A binder for this site had to cover exposed hydrophobic side chains on a set of strands and a neighbouring helix, while also accommodating the charged residues around them and a proline-containing loop. The target was a DUF3126 family protein from Euryarchaeota, possibly just one domain of it.

Target sequence: MAVNREQQQKVLTKVREILSTYHTRDAVKIELESRGFTIRAEHGDVVSLENTPAEIFVQLFVNDRGDIVDTHVVTFEEIELRPPAKE

Starting minibinder, 92 residues: MKFNKIEKYIYRRGKGIALLYVLYLNRKFNLSEKESKKIKKEGLKIVDKEMKEGKKEGKLKKYEKDIDKSYDFLYELYLKIKKELEKILAKQ

Predicted complex (target, then binder):
Amino acid sequence: MAVNREQQQKVLTKVREILSTYHTRDAVKIELESRGFTIRAEHGDVVSLENTPAEIFVQLFVNDRGDIVDTHVVTFEEIELRPPAKE
Amino acid sequence: MKFNKIEKYIYRRGKGIALLYVLYLNRKFNLSEKESKKIKKEGLKIVDKEMKEGKKEGKLKKYEKDIDKSYDFLYELYLKIKKELEKILAKQ
Repeated sequence: MAVNREQQQKVLTKVREILSTYHTRDAVKIELESRGFTIRAEHGDVVSLENTPAEIFVQLFVNDRGDIVDTHVVTFEEIELRPPAKE
Repeated sequence: MKFNKIEKYIYRRGKGIALLYVLYLNRKFNLSEKESKKIKKEGLKIVDKEMKEGKKEGKLKKYEKDIDKSYDFLYELYLKIKKELEKILAKQ
């Protein structure tokens, strides 16, 4: 089933708003989970979350204090079409 | 082995690449939990190896003055991860 592009865009907009508003791993995880994201992978200083209906992955890169030092937002389609790159 | 701030940043991005590609493969091939854990472990091992070798060979120093050039290192890392993880899945 093809993703709803309008819904995907609304979720992307909300993700960008959350990432601009909250700056710690824990706060961002809470906000993203409330918006339908599930944590799919955690390994040390990288947390990867997925919103499957919207076909979006979000990665949080954190320092030792739990502060977010970088993020990566990508759609499933973008993964298929090009390698990971700087945002 | 100790990594400085710039090297830690590159290392984190490398781990991110491995984890993202594992999630992509899981979706593409509908992997079992066991298969997904296996390729996750192998992907992260590649990141560890490449970071340790890169530091030992002095290849990471050039990124201290221009972090954007680390994309070249990360892209090569992505290609190695892609190749090895797909190879593992092709044997199953």

All structures and outcomes here were computed, by predicting each complex and assessing its interface, and none was measured.

The binder's first helix supplied most of the starting contacts, with helix 2 reaching target His43 and helix 4 lying against the loop from target Pro83 to Lys86. Each round made substitutions in the incumbent, meaning the best binder so far.

Round 1 changed Arg12 to Leu, Leu23 to Phe, Tyr71 to Phe and Tyr78 to Phe. Predicted binding was weaker. Arg12 had formed a salt bridge with target Asp45, and Leu23 had rested against target Arg40 and Phe57, while both tyrosines met the target loop. The model could not place the variant reliably, so the cause stayed unclear.

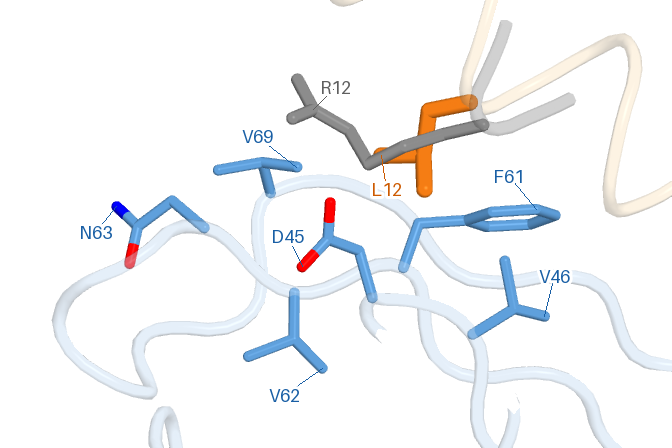
Arg12 to Leu near target Asp45 and Phe61, with the old side chain gray, the new one orange and target residues blue. The close-ups each come from a single predicted structure, whose polar contacts are dashed; the discussion ignores those that don't recur across predictions.

Round 2 tried Lys15 to Leu and Leu44 to Asn, and came out far behind in the prediction. Both original residues had touched target His43, and Lys15 had also paired with target Asp45. No dependable pose emerged, but removing a charge and a hydrophobic contact together may have undermined this edge of the site.

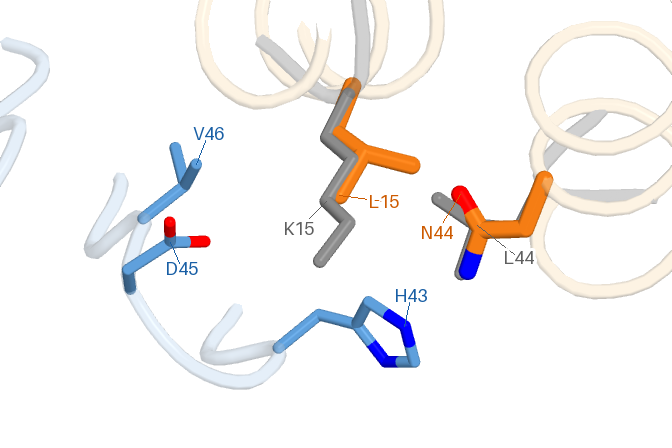
Lys15 to Leu and Leu44 to Asn, overlaid on the earlier pose beside target His43 and Asp45.

Round 3 combined Arg13 to Glu, Ile17 to Asn, Leu23 to Ile and Asp68 to Ser, a set expected to reduce affinity. Arg13 had paired with target Asp70, Asp68 with target Lys86, and Ile17 had touched target Pro84. Putting Glu near an aspartate plausibly caused repulsion, although the new pose was too uncertain to tell.

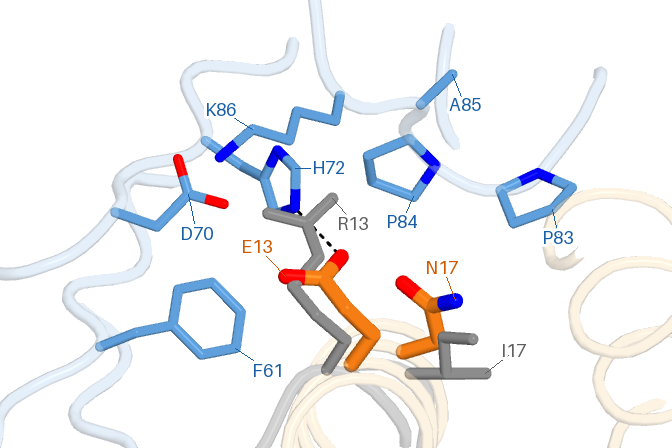
Arg13 to Glu and Ile17 to Asn, with target Phe61, Asp70 and Pro84.

In round 4, Gly16 to Leu and Leu20 to Thr made binding much less likely, by the model. The Gly16 backbone had hydrogen-bonded to target Gln59, and Leu20 had nestled among target Phe57, Gln59, Val74 and Ile79. Without a trustworthy pose, I could only infer that Leu crowded a close approach, or that the smaller, polar Thr covered the patch poorly.

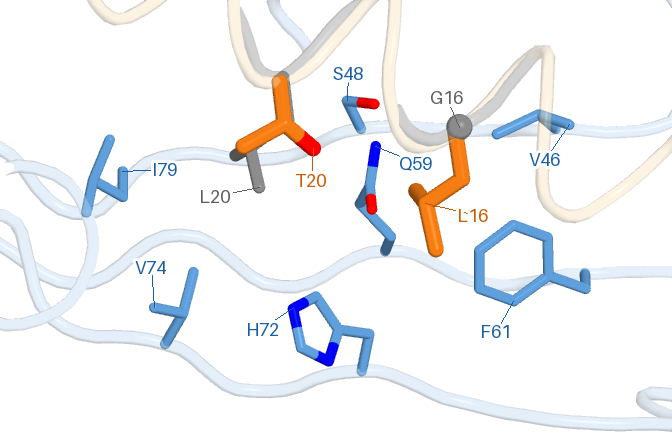
Gly16 to Leu and Leu20 to Thr, superimposed on the earlier pose near target Gln59, Val74 and Ile79.

Round 5 made four substitutions in helix 1: Tyr9 to His, Arg13 to Thr, Leu19 to Tyr and Tyr24 to Glu. They were predicted to be very harmful. Tyr9 and Arg13 had engaged target Asp70, Leu19 had met target His43 and Val46, and Tyr24 had lain against target Ile79 and Glu80. The new Glu may have repelled that glutamate, but the variant's placement was unresolved.

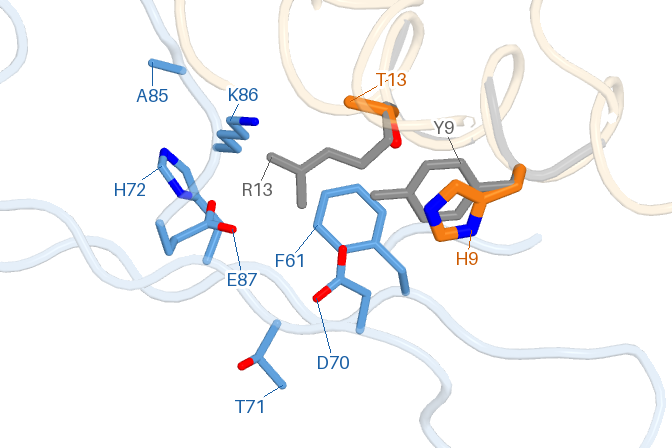
Arg13 to Thr and Tyr9 to His, laid onto the earlier pose by target Phe61 and Asp70.

Round 6 changed Arg12 to Gln and Tyr78 to Phe. Predicted binding was much stronger, and this became the incumbent. Gln12 still packed against target Asp45 and Phe61, but traded the salt bridge for hydrogen bonds to the backbone of target Asp45 and Val62. Phe78 kept the contacts with target Pro83 and Pro84. Elsewhere, binder Arg27 gained target Thr52, and binder Leu19 lost target His43. A neutral amide may have suited those backbone groups better than a long arginine, though neither substitution was tested alone.

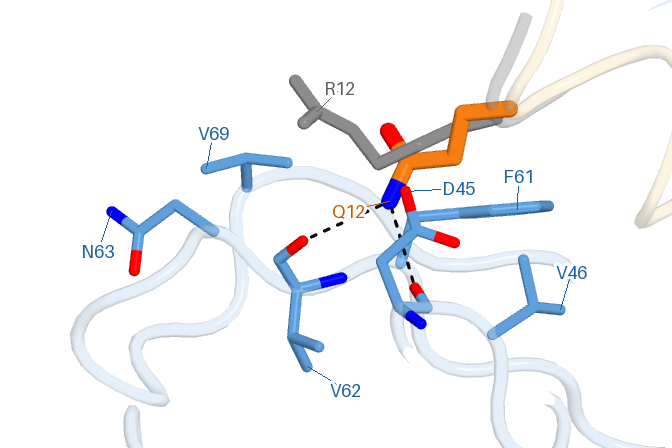
Arg12 to Gln among target Asp45, Phe61 and Val62.

Round 7 introduced Gln12 to Ile, Gly16 to Leu, Leu23 to Phe and Phe78 to Trp, and fell far behind in the prediction. Ile could not supply the glutamine's hydrogen bonds, and the other three added bulk at existing contacts. As with the earlier Leu16 variant, no reliable pose was found, which was consistent with a shortage of room there.

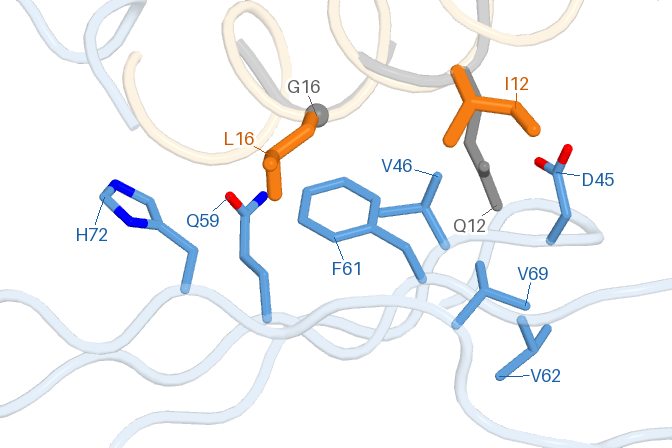
Gln12 to Ile and Gly16 to Leu, overlaid on the earlier pose with target Asp45, Gln59 and Phe61.

Round 8 paired Arg13 to Ala with Phe78 to Tyr, and was expected to reduce affinity sharply. Arg13 had lain against target Phe61 while bridging to target Asp70, a double role beyond alanine. That loss was a plausible cause, but the pose was uncertain and the restored hydroxyl at binder position 78 could also have mattered.

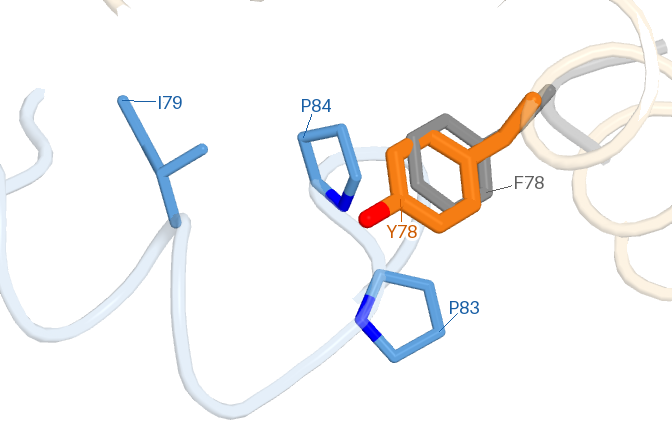
Phe78 to Tyr beside target Ile79, Pro83 and Pro84.

In round 9, Ile6 to Thr and Gln12 to Pro were predicted to be harmless but no improvement, so the incumbent stayed. Binder position 6 had no consistent target contact either way. Pro12 touched target Asp45 without the former hydrogen bonds, while binder Tyr71 gained one to the backbone of target Pro83 amid other contact shifts. The glutamine's bonds therefore seemed replaceable.

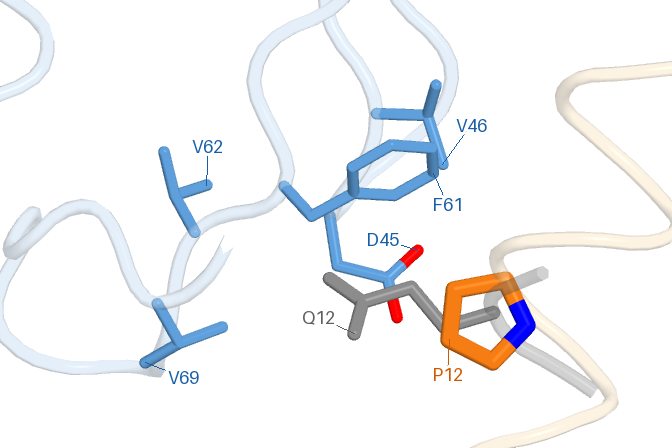
Gln12 to Pro near target Asp45, Val46 and Phe61.

Round 10 tested Gln12 to Ile with Ile17 to Met, and predicted binding was much weaker. Ile12 kept the packing against target Asp45 and Phe61 without the hydrogen bonds, and Met17 only grazed target Gln59 and Pro84. Since Pro had shed the same bonds harmlessly, their loss was an incomplete explanation. The branched shape of Ile, or binder Tyr24 losing target Phe76, may have contributed.

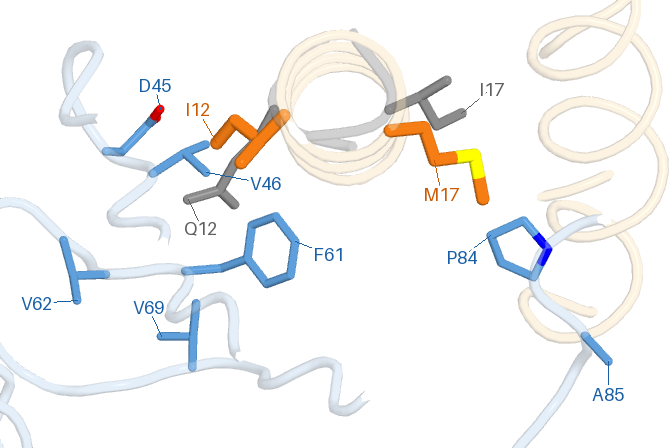
Gln12 to Ile and Ile17 to Met, with target Asp45, Phe61 and Pro84.

Round 11 brought Gln12 to Asn, Arg13 to Asn, Tyr21 to Met and Tyr71 to Asp. By the model, this variant was far less likely to bind. Asn12 hydrogen-bonded to target Asp45, but Asn13 only brushed the target, and Met21 and Asp71 made no lasting contact. The salt bridges from binder Arg13 to target Asp70 and from binder Lys15 to target Asp45 both vanished, perhaps leaving this end poorly anchored.

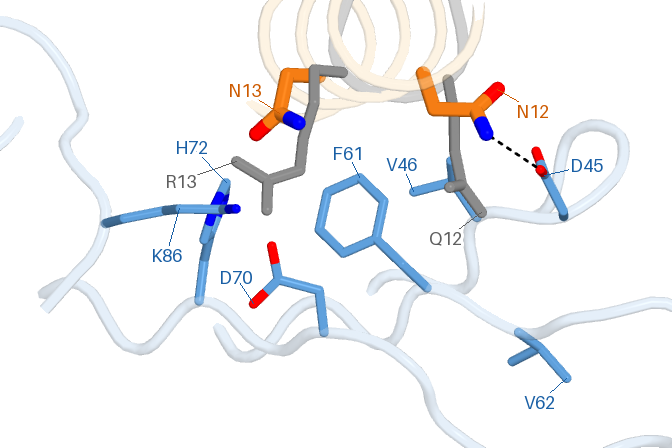
Gln12 to Asn and Arg13 to Asn near target Asp45, Phe61 and Asp70.

Round 12 changed Gln12 to Arg, Lys15 to Gln, Leu19 to Ile and Lys87 to Glu, and was predicted to be very harmful. Arg12 recovered its salt bridge to target Asp45 in place of the backbone bonds, while Gln15 lost the lysine's bridge to that residue. Ile19 met target His43 instead of Val46, and Glu87 had no steady partner. Restoring the arginine's charge pair evidently did not make up for the rest.

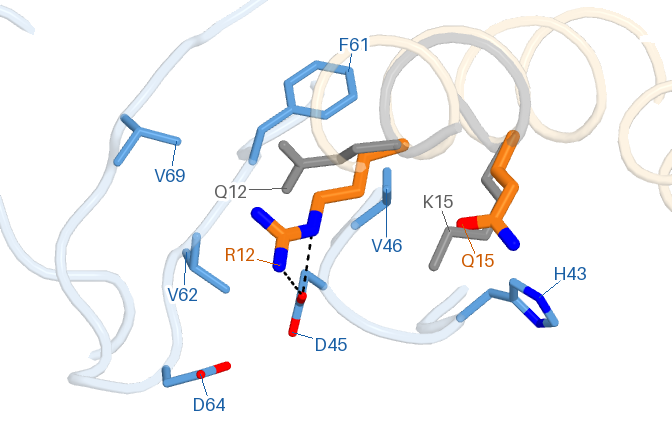
Gln12 to Arg and Lys15 to Gln beside target His43 and Asp45.

With Leu23 to Val and Tyr24 to Leu, round 13 came out far behind in the prediction. Val23 kept target Phe57 but lost Arg40, and Leu24 kept target Ile79 but lost Phe76 and Glu80. Binder Leu20 also parted from target Val74. The smaller side chains probably left the hydrophobic patch less well covered.

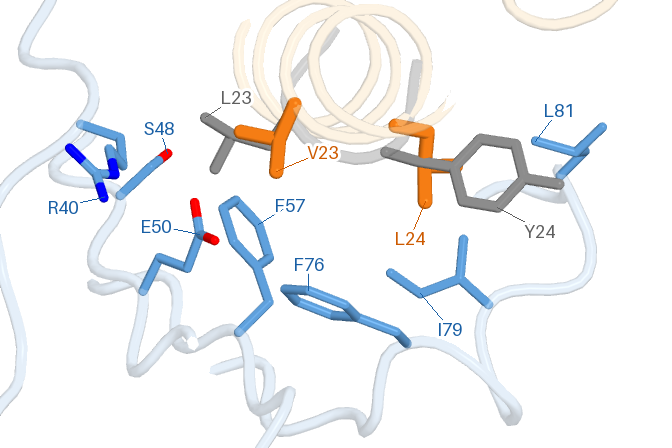
Tyr24 to Leu and Leu23 to Val, with target Arg40, Phe57, Phe76 and Ile79.

Round 14 combined Gln12 to Pro, Lys15 to Gln, Leu19 to Ile and Tyr71 to Asp. The set was expected to enhance affinity, and all four were carried into the new incumbent. Pro12 and Gln15 touched the target only lightly, and Ile19 exchanged target Val46 for His43. Asp71 lay against target Lys86, a favorable pairing of charges, and binder Lys28 gained a salt bridge to target Glu80. Each substitution had already appeared in a neutral or losing variant, so the benefit seemed to depend on the combination.

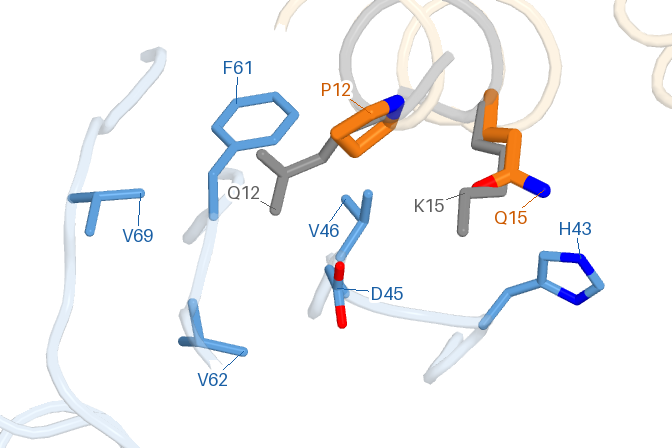
Gln12 to Pro and Lys15 to Gln near target His43, Asp45 and Phe61.

Round 15 tried Leu20 to Tyr and Arg27 to Met, giving much weaker predicted binding. Tyr20 retained most of the leucine's partners but lost target Val74. Met27 still touched target Phe76, yet gave up target Thr52 and the salt bridge Arg27 had by then formed with target Glu50. Either loss may have outweighed a new hydrogen bond from binder Tyr24 to target Glu80.

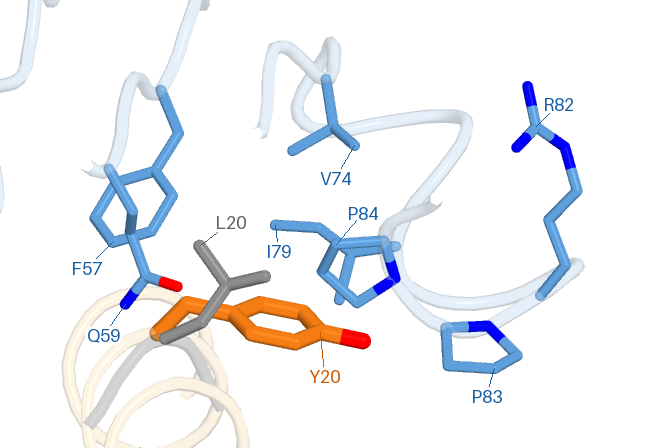
Leu20 to Tyr among target Phe57, Gln59, Val74 and Ile79.

In round 16, Tyr9 to Lys and Gly14 to Ala were predicted to be harmful. Tyr9 had only skimmed target Asp70 and Lys86, Lys9 found no steady partner, and binder position 14 had none before or after. These small contact changes did not explain the result.

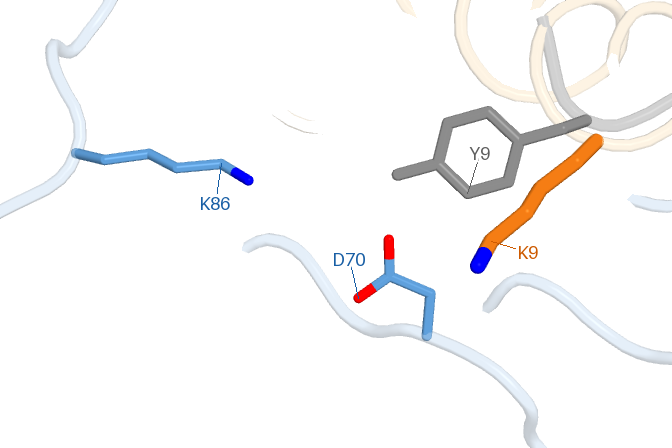
Tyr9 to Lys, with target Asp70 and Lys86.

Round 17 changed Leu23 to Phe and Leu44 to His, and the model judged binding far less likely. Phe23 added target Ala41 to the leucine's partners, and His44 stayed against target His43. However, binder Lys28 lost its bridge to target Glu80, and binder Phe78 lost target Pro84. The rings may have shifted the binder, gaining contact locally at a cost farther away.

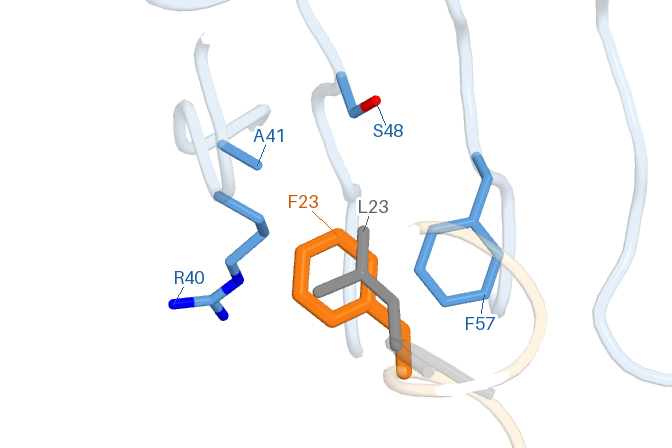
Leu23 to Phe beside target Arg40, Ala41 and Phe57.

Round 18 paired Pro12 to Arg with Asp68 to Glu, and was expected to reduce affinity greatly. Arg12 bridged to target Asp45 again, while binder position 68 remained without a steady contact. Meanwhile, the bridges from binder Arg13 to target Asp70 and from binder Lys28 to target Glu80 disappeared, suggesting that the new charge pair displaced more useful ones.

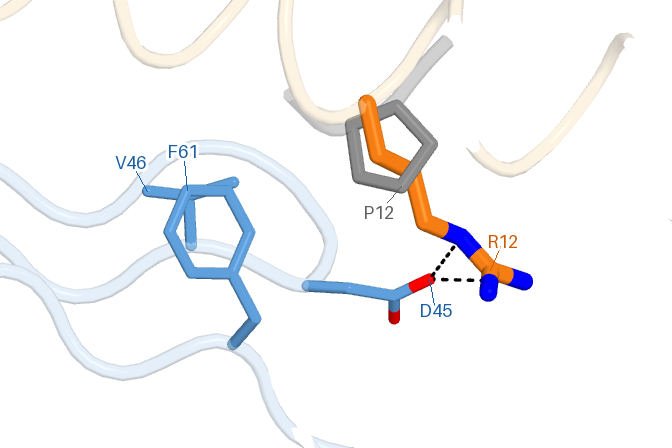
Pro12 to Arg near target Asp45, Val46 and Phe61.

The best design overall came from round 14. It carried Arg12 to Pro, Lys15 to Gln, Leu19 to Ile, Tyr71 to Asp and Tyr78 to Phe, and finished far ahead of the start in the prediction, with a confidently modelled interface.

Final sequence: MKFNKIEKYIYPRGQGIAILYVLYLNRKFNLSEKESKKIKKEGLKIVDKEMKEGKKEGKLKKYEKDIDKSDDFLYELFLKIKKELEKILAKQ

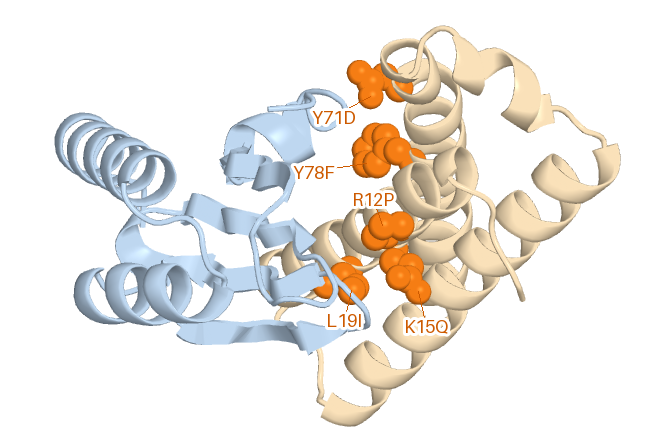
The final complex, with the target pale blue, the binder pale orange and side chains that differ from the start as orange spheres.

The predictions favored an interface carried by binder helix 1, with tiny Gly16 against target Gln59, aliphatic Leu20 and Leu23 over target Phe57, and aromatic Tyr24 against target Phe76 and Ile79. Around these they favored long, positive side chains, with binder Arg13, Arg27 and Lys28 meeting target Asp70, Glu50 and Glu80 respectively. At the edges, the binder's hydrophobic Ile19 and Leu44 covered target His43, its Tyr75 and Phe78 rings met the loop prolines, and its Asp71 faced target Lys86. Binder position 12 did best as Gln or Pro.

Because substitutions always came in groups, the cautions remained inferences. The predictions argued against bulk at binder position 16, resizing Leu20 or Leu23, shrinking Tyr24, removing the charge of Arg13 or Arg27, and restoring Arg12 merely to gain a salt bridge.